The target is a thiamine phosphate synthase from Stomatobaculum, possibly a single domain of it: MDLSRVIIVSDRHLFDREADPEAAFLSYLERIATEHPRAVLLREKDMTEADYLALARRVRALLPSVPLILHSFPRAAKELPYAGLHLPLALLRQIKEEQPSLLEGCSSLGASVHAVDEAVRAVSFGASYLIAGNVYETTCKPGLAARGLPFLEAICQAVPVPVYAIGGITPERLPEVLAAGAAGACMRSALTHASRLL

The starting design is an antibody Fv: VH: QVQLVQSGAEVKKPGSSVKVSCKASGGTLNSPFLHWVRQAPGQGLEWIGRIIPDNGIANYNQKFKGRATITADKSTSTAYMELSSLRSEDTAVYYCARAFVVSGPYGSYWGQGTLVTVSS VL: QIQLTQSPSSLSASVGDRVTITCSASSSVYLMYWYQQKPGKAPKAWIYYTSKLESGVPSRFSGSGSGTDYTLTISSLQPEDFATYYCQQLYSRPYTFGGGTKVEIK

Predicted structure:
């Protein structure tokens, strides 16, 4: 399985029914790391900063050869050398305007975007890559649609930085995501079964 | 800065093919998209297709599907557009162009153009 | 496919006049791109992301708009501004151009 264009998005709650949820989560990350993913994005929004930083230090130690990106905790990223930082666009704007020193020293700076104008603004605030979504529908109600491949393509050509697609991306959909101009994709739950074969 | 330099003018007979080259000079072919556009004499601009140089995937205006082939060779920083089954209405200046991106080293720029004349 | 209608197709104006060129899309395109082309020359990128001027473009040029309706404005026309101006959308394939607006100086 070639994961070189895949950012692994963490979700420790996928393992809540295991006997030892944290051990199962870390074991999953260790197995998937043998496939050399593009990066691990540690997206665990329901943690305190202290607990998040503790988890991030453990993941860093476990996966020394895989780029690690911290999500929404800029001060935690300052404490972890060579980590990337990924932010919601509103927070990126606020930090850039009010306390830009918090963005210094990260190995990469990313933003989540949902429209072409957001993508352009994120780059102007210093984003070095983008995550664009949702491209596919995972649980669409009637009358609501995923943003689609035309949305992804429009973003990819509007900005000079790599764009990773998110939302309903599976390994079988990756070729059409790349054909739209994306550098790759983000996957959260799509790889849990495949990781057991490693 | 990167410049796009195209191959010279060509005169072709109907039914033949033409292959126009576009070389990135002073840099690499690392734009998100590289487009091919044409302009018939006295006419506006018409989009032919584009390639993603990073992965070599091309897409075409349906008007040219089956006749146009766009490729890229990253080792020589050169892109190509081949148009087959030429007709007199294919007489045009053909341009390669880097897509619009944020200004600076990633700005938009066009090749000088290649005149292709199709006459019997 | 998205059609771009430029208006007017041509115009003649005096040095110092304010000139406005419109580009109307058949569906939303979010951003508009503009090119200047002089006779016998390749098009030059002029305005990107609707309102951002390319390097070297004089400040008398501006771009605006959203959704389906976009404009290029020259606040005080100069002799060197005579050219044909094209809009382009890069939102949905095929990446269509407007028909062009030829600007002539009286």
């Amino acid at each position: 399985m070639d994961l070189s264009r895949v950012i692994i998005v963490s979700d420790r709650h996928l393992f809540d029914r295991e006997a030892d949820p944290e051990a199962a989560f870390l074991s999953y990350l260790e197995r998937i790391a043998t496939e050399h993913p593009r990066a691990v994005l540690l997206r665990e929004k329901d943690m305190t900063e202290a607990d998040y930083l503790a988890l991030a230090r453990r993941v860093r130690a476990l996966l020394p050869s895989v780029p690690l990106i911290l999500h929404s905790f800029p001060r935690a990223a300052k404490e972890l050398p060579y980590a990337g930082l990924h932010l919601p666009l509103a927070l990126l704007r606020q930090i850039k305007e009010e306390q830009p020193s918090l963005l210094e020293g990260c190995s990469s700076l990313g933003a989540s975007v949902h429209a072409v104008d957001e993508a352009v603004r994120a780059v102007s605030f210093g984003a070095s890559y983008l995550i664009a979504g949702n491209v596919y529908e995972t649980t669409c109600k009637p009358g609501l649609a995923a943003r689609g491949l035309p949305f992804l393509e429009a973003i990819c050509q509007a900005v000079p930085v790599p764009v990773y697609a998110i939302g309903g991306i599976t390994p079988e959909r990756l070729p059409e995501v790349l054909a739209a101009g994306a550098a790759g994709a983000c996957m959260r739950s799509a790889l849990t079964h495949a990781s057991r074969l490693l | 800065q990167v410049q796009l330099v195209q191959s010279g003018a060509e005169v072709k007979k109907p039914g033949s093919s033409v292959k126009v080259s576009c070389k990135a000079s002073g840099g690499t072919l690392n734009s998100p998209f590289l487009h091919w556009v044409r302009q018939a004499p006295g006419q506006g601009l018409e989009w032919i297709g584009r390639i993603i140089p990073d992965n070599g995937i091309a897409n075409y205006n349906q008007k040219f599907k089956g006749r146009a082939t766009i490729t890229a060779d990253k080792s020589t920083s050169t892109a190509y557009m081949e148009l087959s089954s030429l007709r007199s209405e294919d007489t045009a200046v053909y341009y390669c162009a880097r897509a619009f991106v944020v200004s600076g080293p990633y700005g938009s720029y066009w090749g000088q153009g290649t005149l292709v004349t199709v006459s019997s | 496919q998205i059609q771009l209608t430029q208006s007017p197709s041509s115009l003649s104006a005096s040095v110092g006049d304010r000139v406005t060129i419109t580009c109307s899309a058949s569906s939303s395109v979010y951003l508009m791109y503009w090119y200047q082309q002089k006779p016998g020359k390749a098009p030059k990128a002029w305005i990107y992301y609707t309102s951002k001027l390319e390097s070297g473009v004089p400040s008398r040029f501006s771009g605006s708009g959203s959704g389906t309706d976009y404009t290029l404005t020259i606040s005080s026309l100069q002799p060197e501004d005579f050219a044909t101006y094209y809009c382009q959308q890069l939102y949905s394939r095929p990446y269509t151009f407007g028909g062009g607006t030829k600007v002539e100086i009286k």

The site centers on the target helix carrying E153, A154, C156, Q157 and A158, and the following loop, V159 to P162. Around them lie helical V116 and V120, a helix end from L178 to G181, and R5. Numbering is sequential along each chain. All structures and binding effects here are computed predictions, not measurements. Each mutant is compared with the reference, the best design up to that point.

Light-chain Y91M replaces a CDR-L3 tyrosine that rests against target A154. The mutant is inferior by the score and is dropped. Methionine only grazes target P150, and although light-chain Y30 takes up the contact with A154, the original ring probably covers this surface better.

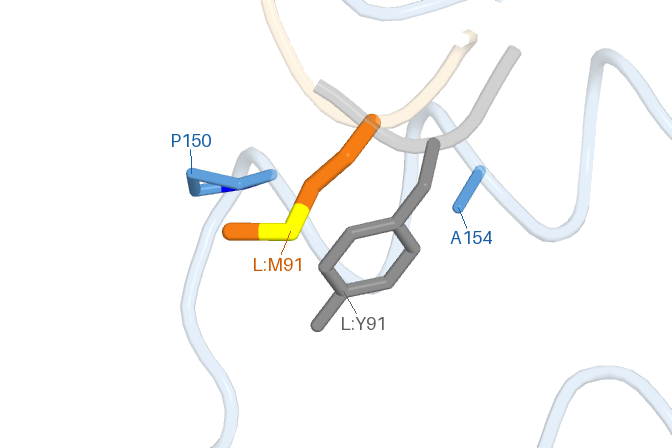
Light-chain Y91M near target P150 and A154, with the old side chain gray, the new one orange and target residues blue. Each close-up shows one of several predicted models, with close polar atoms joined by dashes; the text counts only contacts that most of the models share.

Heavy-chain P32M and F33Y change CDR-H1, where the proline brushes target C156, V159 and P160 and the phenylalanine lies against E153, Q157 and G181. The pair is predicted to destabilize the complex greatly, and neither is kept. The model cannot place the antibody reliably, so contacts offer no explanation, and either mutation could be responsible.

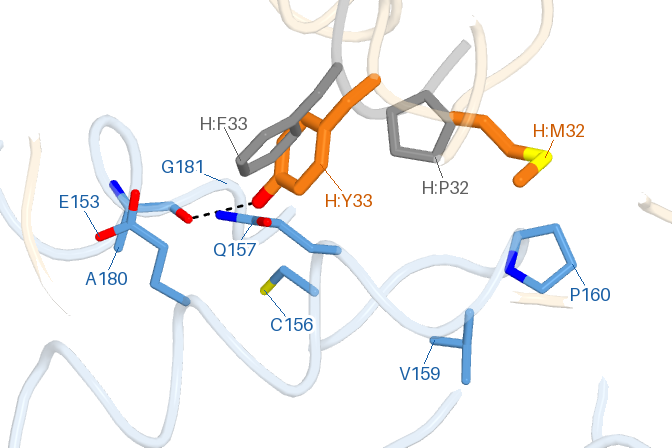
Heavy-chain P32M and F33Y with target E153, C156, Q157, P160 and G181.

Heavy-chain P32R replaces the same lightly engaged proline, alongside heavy-chain V101M in CDR-H3, where valine touches target V159 and P160. Together they are expected to enhance affinity, and both enter the reference. Arginine hydrogen-bonds to the target backbone at C156, V159, V161 and G181 and lies along P160 and V161, while methionine touches P160. Heavy-chain R50 also gains a hydrogen bond to target Q157. Arginine plausibly suits the carbonyls left exposed where a helix ends, though this mutant cannot divide the credit.

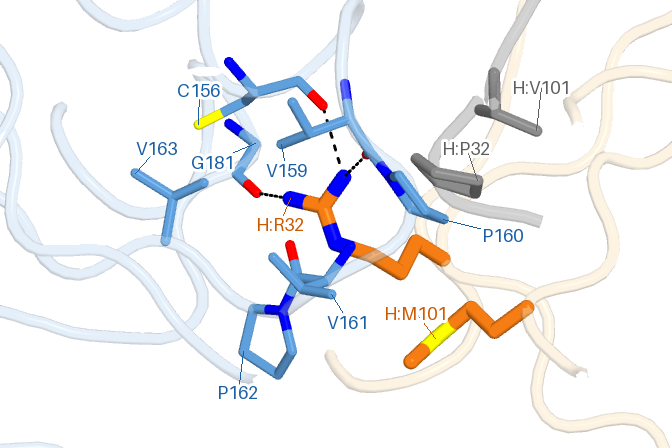
Heavy-chain P32R and V101M with target C156, V159 to V163, and G181.

Heavy-chain Y106V replaces a CDR-H3 ring touching target P160, while light-chain Y49F alters a CDR-L2 tyrosine that contacts target V120 and hydrogen-bonds to the A158 backbone. The result is a predicted loss, so the reference stands. Valine makes no lasting contact, and phenylalanine meets V120 and A158 without the hydrogen bond. Either the missing ring or the missing hydroxyl could account for this.

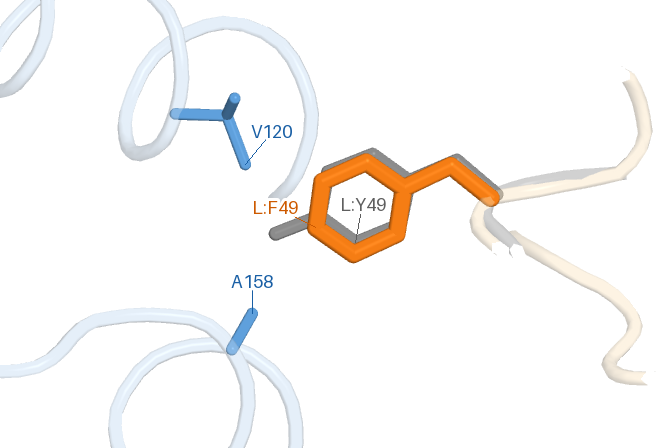
Light-chain Y49F near target V120 and A158, with the old binder laid onto the new pose.

Heavy-chain F33H is paired with light-chain L90I in CDR-L3. Both original residues touch target Q157, and the phenylalanine also meets C156 and G181. By the score the mutant is far inferior, and it is discarded. No dependable binding pose emerges. A more polar ring or a differently branched side chain might disturb the fit around Q157, but neither is tested alone.

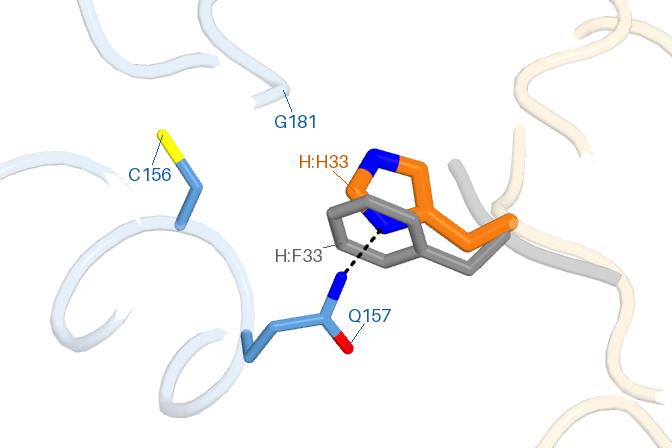
Heavy-chain F33H with target C156, Q157 and G181.

Light-chain Y49F returns, again removing the hydroxyl that bonds to target A158, now with light-chain Y95G. The latter tyrosine, in CDR-L3, hydrogen-bonds to target E153 and Q157 and leans on Q157. This combination is expected to reduce affinity sharply and is not adopted. Its pose is too uncertain to interpret, although glycine may leave a hole and loosen the loop.

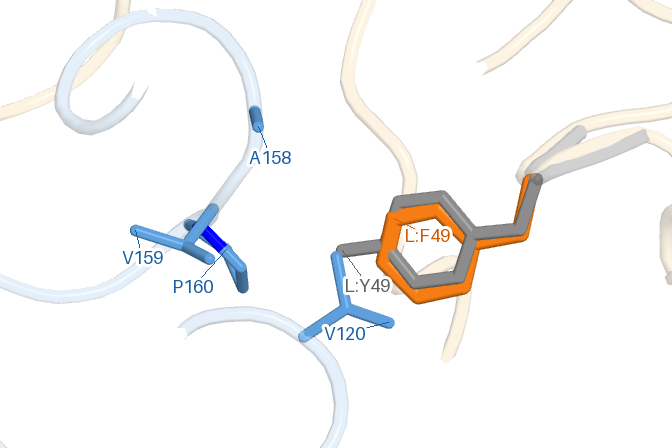
Light-chain Y49F near target V120 and A158 to P160, with the mutant laid onto the earlier design's pose.

Heavy-chain R32T exchanges the arginine bonded to the target backbone at C156, V159, V161 and G181 for threonine. A large predicted loss follows, and arginine stays. Threonine retains only the contact with target P160, presumably being too short to reach the carbonyls. Since heavy-chain M101 is still present, this isolates the value of the arginine.

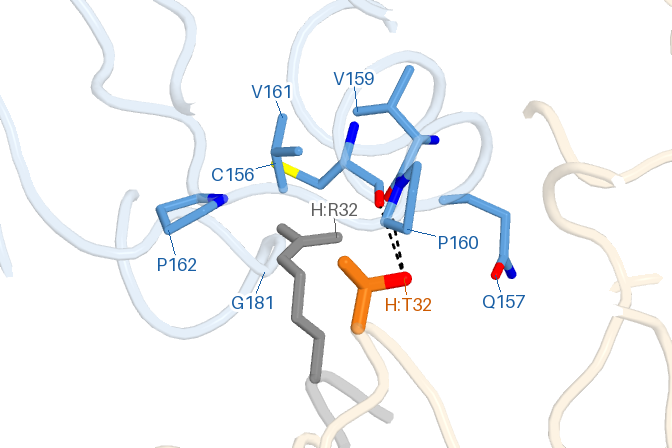
Heavy-chain R32T with target C156, V159 to P162, and G181.

Light-chain L90Q puts an amide in place of the leucine resting on target Q157. It is predicted to stabilize the complex and is carried forward. Glutamine preserves the contact and adds a hydrogen bond to Q157, which suggests that this polar target residue prefers a partner able to bond with it.

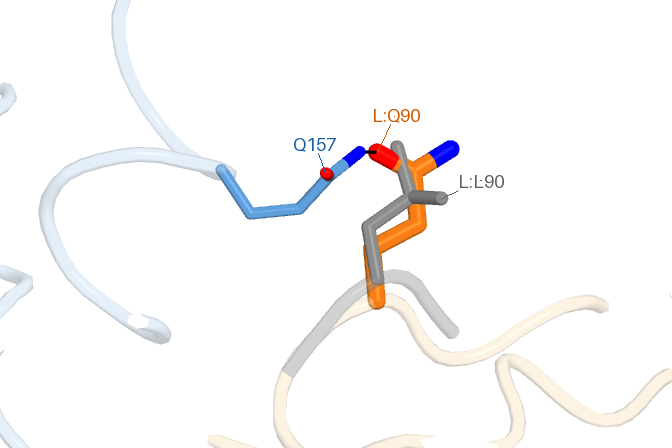
Light-chain L90Q beside target Q157.

Heavy-chain R32P restores the starting proline where arginine now bonds to the target backbone at C156, V159 and V161. The reversion is far inferior by the score and is rejected. Proline touches only target P160, and heavy-chain R50 loses a bond to the target A180 backbone. As with threonine, the missing backbone bonds are the likely cost.

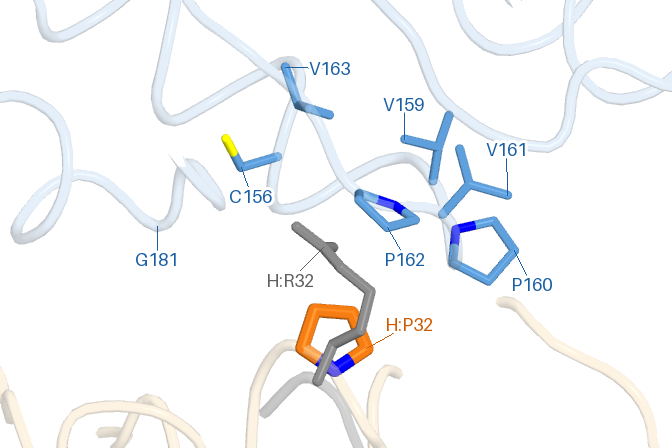
Heavy-chain R32P with target C156, V159 to V163, and G181.

Light-chain Y30I changes a CDR-L1 tyrosine that has no persistent contact with the target. The mutant is superior by the score and becomes the reference. Isoleucine settles against target V116, probably extending the hydrophobic cover that light-chain L31 already gives this valine.

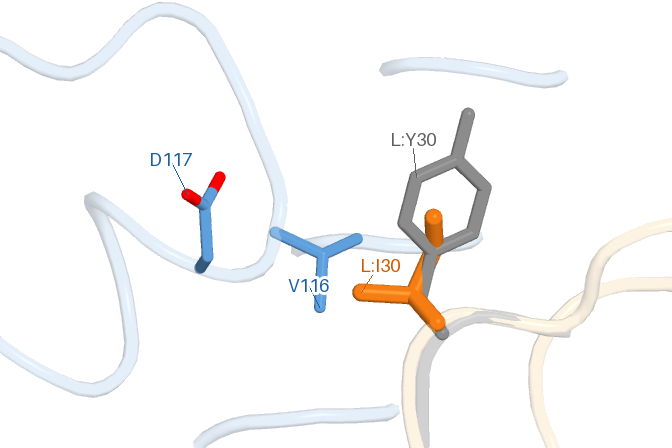
Light-chain Y30I near target V116 and D117.

Heavy-chain R32H and light-chain Q90M replace, respectively, the arginine that grips the target backbone and the glutamine bonded to target Q157. Affinity is expected to fall, and the reference is unchanged. Histidine touches target P160 but keeps a backbone bond only to V159. Methionine touches Q157 without bonding, although heavy-chain H35 picks up a bond there. Both mutated positions give up polar contacts, so both may contribute.

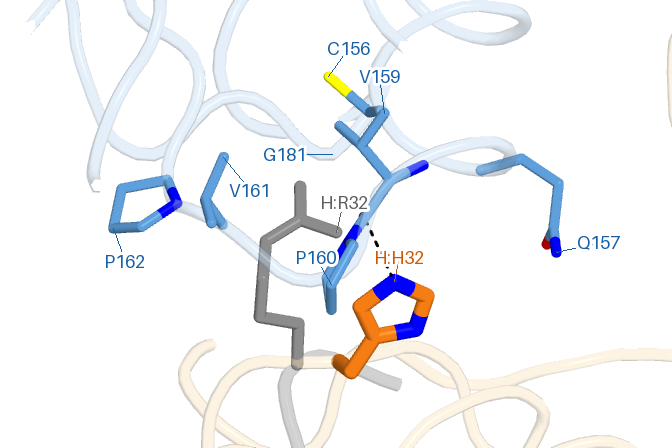
Heavy-chain R32H with target C156, Q157, V159 to P162, and G181.

Heavy-chain M101P replaces a methionine now spanning target A158, V159 and P160. Predicted binding is essentially unchanged, and methionine remains. Proline touches target Q157 instead, suggesting that the methionine's particular contacts are dispensable.

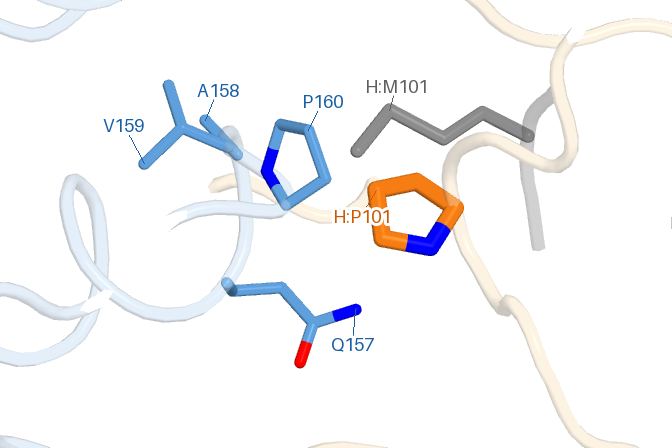
Heavy-chain M101P with target Q157 to P160.

Light-chain Y91D substitutes aspartate for a ring that now covers target V116 and A154. The mutation is predicted to destabilize the complex severely and is left out. Aspartate scarcely reaches A154, and a short, charged group seems poorly matched to this nonpolar patch. Like the methionine mutant, this one points to a need for broad coverage.

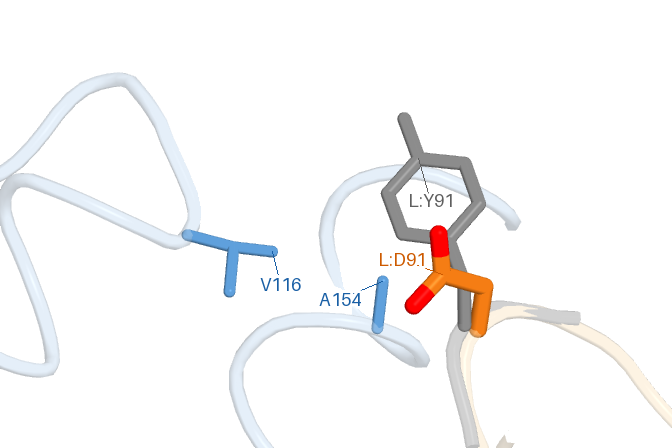
Light-chain Y91D near target V116 and A154.

Light-chain Y95F removes the hydroxyl from a tyrosine that, in this reference, simply rests against target Q157. The two designs are about level by the score, and tyrosine is retained. Phenylalanine makes the same contact, so the ring appears sufficient.

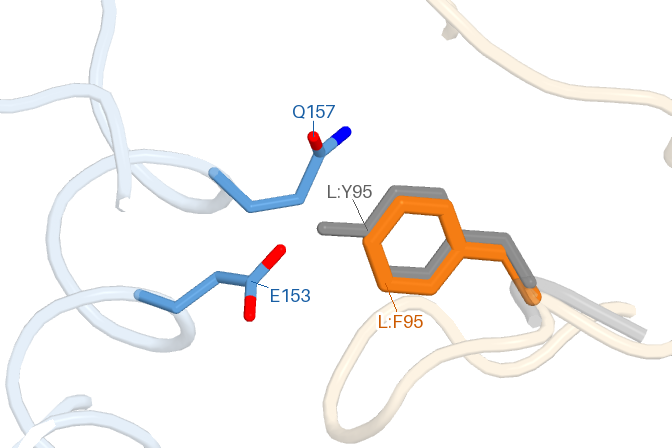
Light-chain Y95F with target E153 and Q157.

Heavy-chain H35V changes a CDR-H1 histidine that only skims target Q157. The predicted effect is neutral, and the reference holds. Valine has no regular target contact, while heavy-chain F100 takes over from its neighbor M101 against target A158 and V159. The histidine apparently contributes little here.

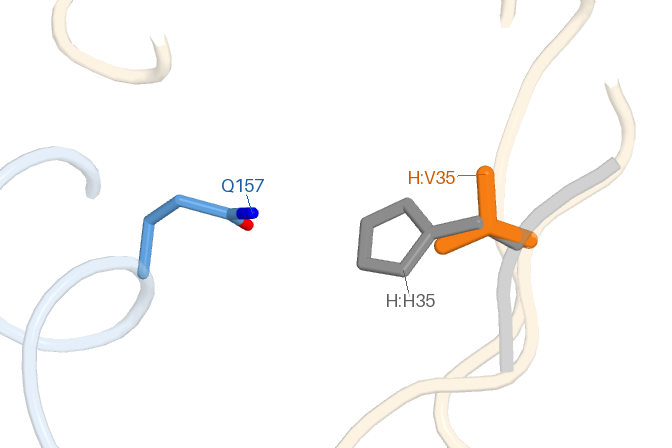
Heavy-chain H35V near target Q157.

Light-chain L31T replaces the CDR-L1 leucine lying on target V116. It is expected to reduce affinity greatly, so leucine stays. Threonine no longer holds a contact with the target, probably because it is too short and polar to cover the valine.

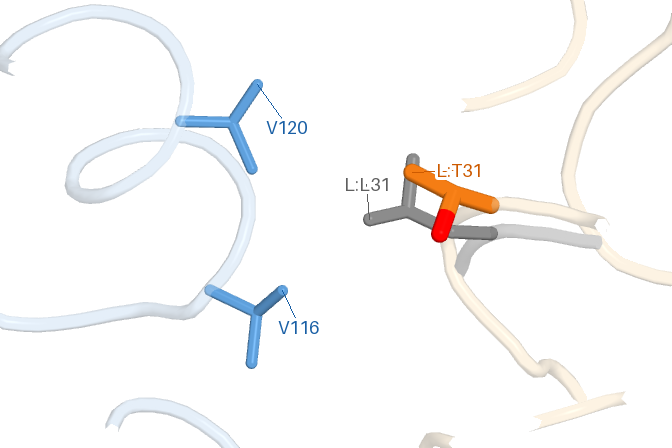
Light-chain L31T with target V116 and V120.

Heavy-chain Y106F takes the hydroxyl from a tyrosine that has no stable target contact in this reference. The predicted loss is large, and the mutation is set aside. Phenylalanine makes no stable contact either, so direct contacts do not explain the result. Heavy-chain M101 loses touch with target A158 and V159, but it also does so in the neutral heavy-chain H35V mutant. A role for the hydroxyl in shaping CDR-H3 is only a guess.

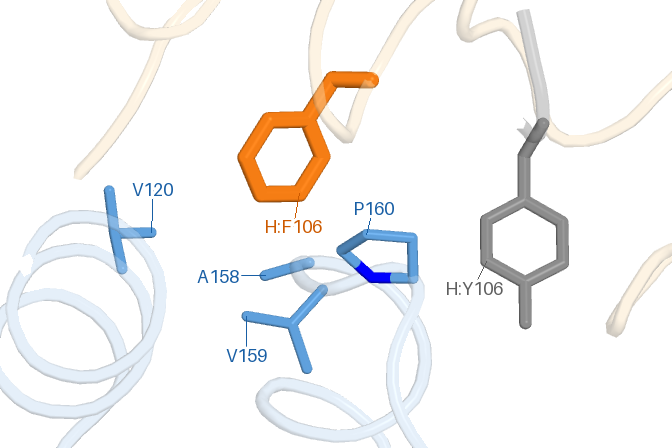
Heavy-chain Y106F near target V120 and A158 to P160, with the old binder laid onto the new pose.

The best design overall carries heavy-chain P32R and V101M with light-chain Y30I and L90Q: VH: QVQLVQSGAEVKKPGSSVKVSCKASGGTLNSRFLHWVRQAPGQGLEWIGRIIPDNGIANYNQKFKGRATITADKSTSTAYMELSSLRSEDTAVYYCARAFMVSGPYGSYWGQGTLVTVSS VL: QIQLTQSPSSLSASVGDRVTITCSASSSVILMYWYQQKPGKAPKAWIYYTSKLESGVPSRFSGSGSGTDYTLTISSLQPEDFATYYCQQQYSRPYTFGGGTKVEIK

It is far superior to the starting design by the score, and its interface is modelled with confidence.

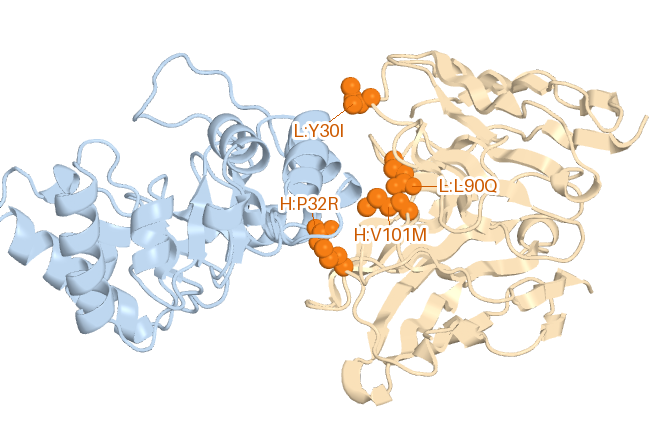
The whole final complex, with the target pale blue, the binder pale orange and side chains that differ from the start as orange spheres.

The predictions favor a binder that offers hydrogen bonds around the end of the target's central helix and nonpolar cover beside it. Heavy-chain position 32 does best with arginine, a long donor that reaches the target backbone at C156, V159, V161 and G181. Target Q157 is well served by glutamine at light-chain 90 and an aromatic ring at light-chain 95. Target V116 and A154 call for aliphatic side chains at light-chain 30 and 31 and tyrosine at light-chain 91. The modelled interface also keeps salt bridges from heavy-chain R50 and light-chain R93 to target E153, and from heavy-chain D54 to target R5, though no mutant tests them. Heavy-chain positions 35 and 101 show some tolerance.

The predictions argue against shortening heavy-chain R32, placing small polar or charged groups against target V116 and A154, and removing the hydroxyl of heavy-chain Y106. Heavy-chain F33 and light-chain Y49 also look worth keeping, although the evidence for each comes only from paired mutations.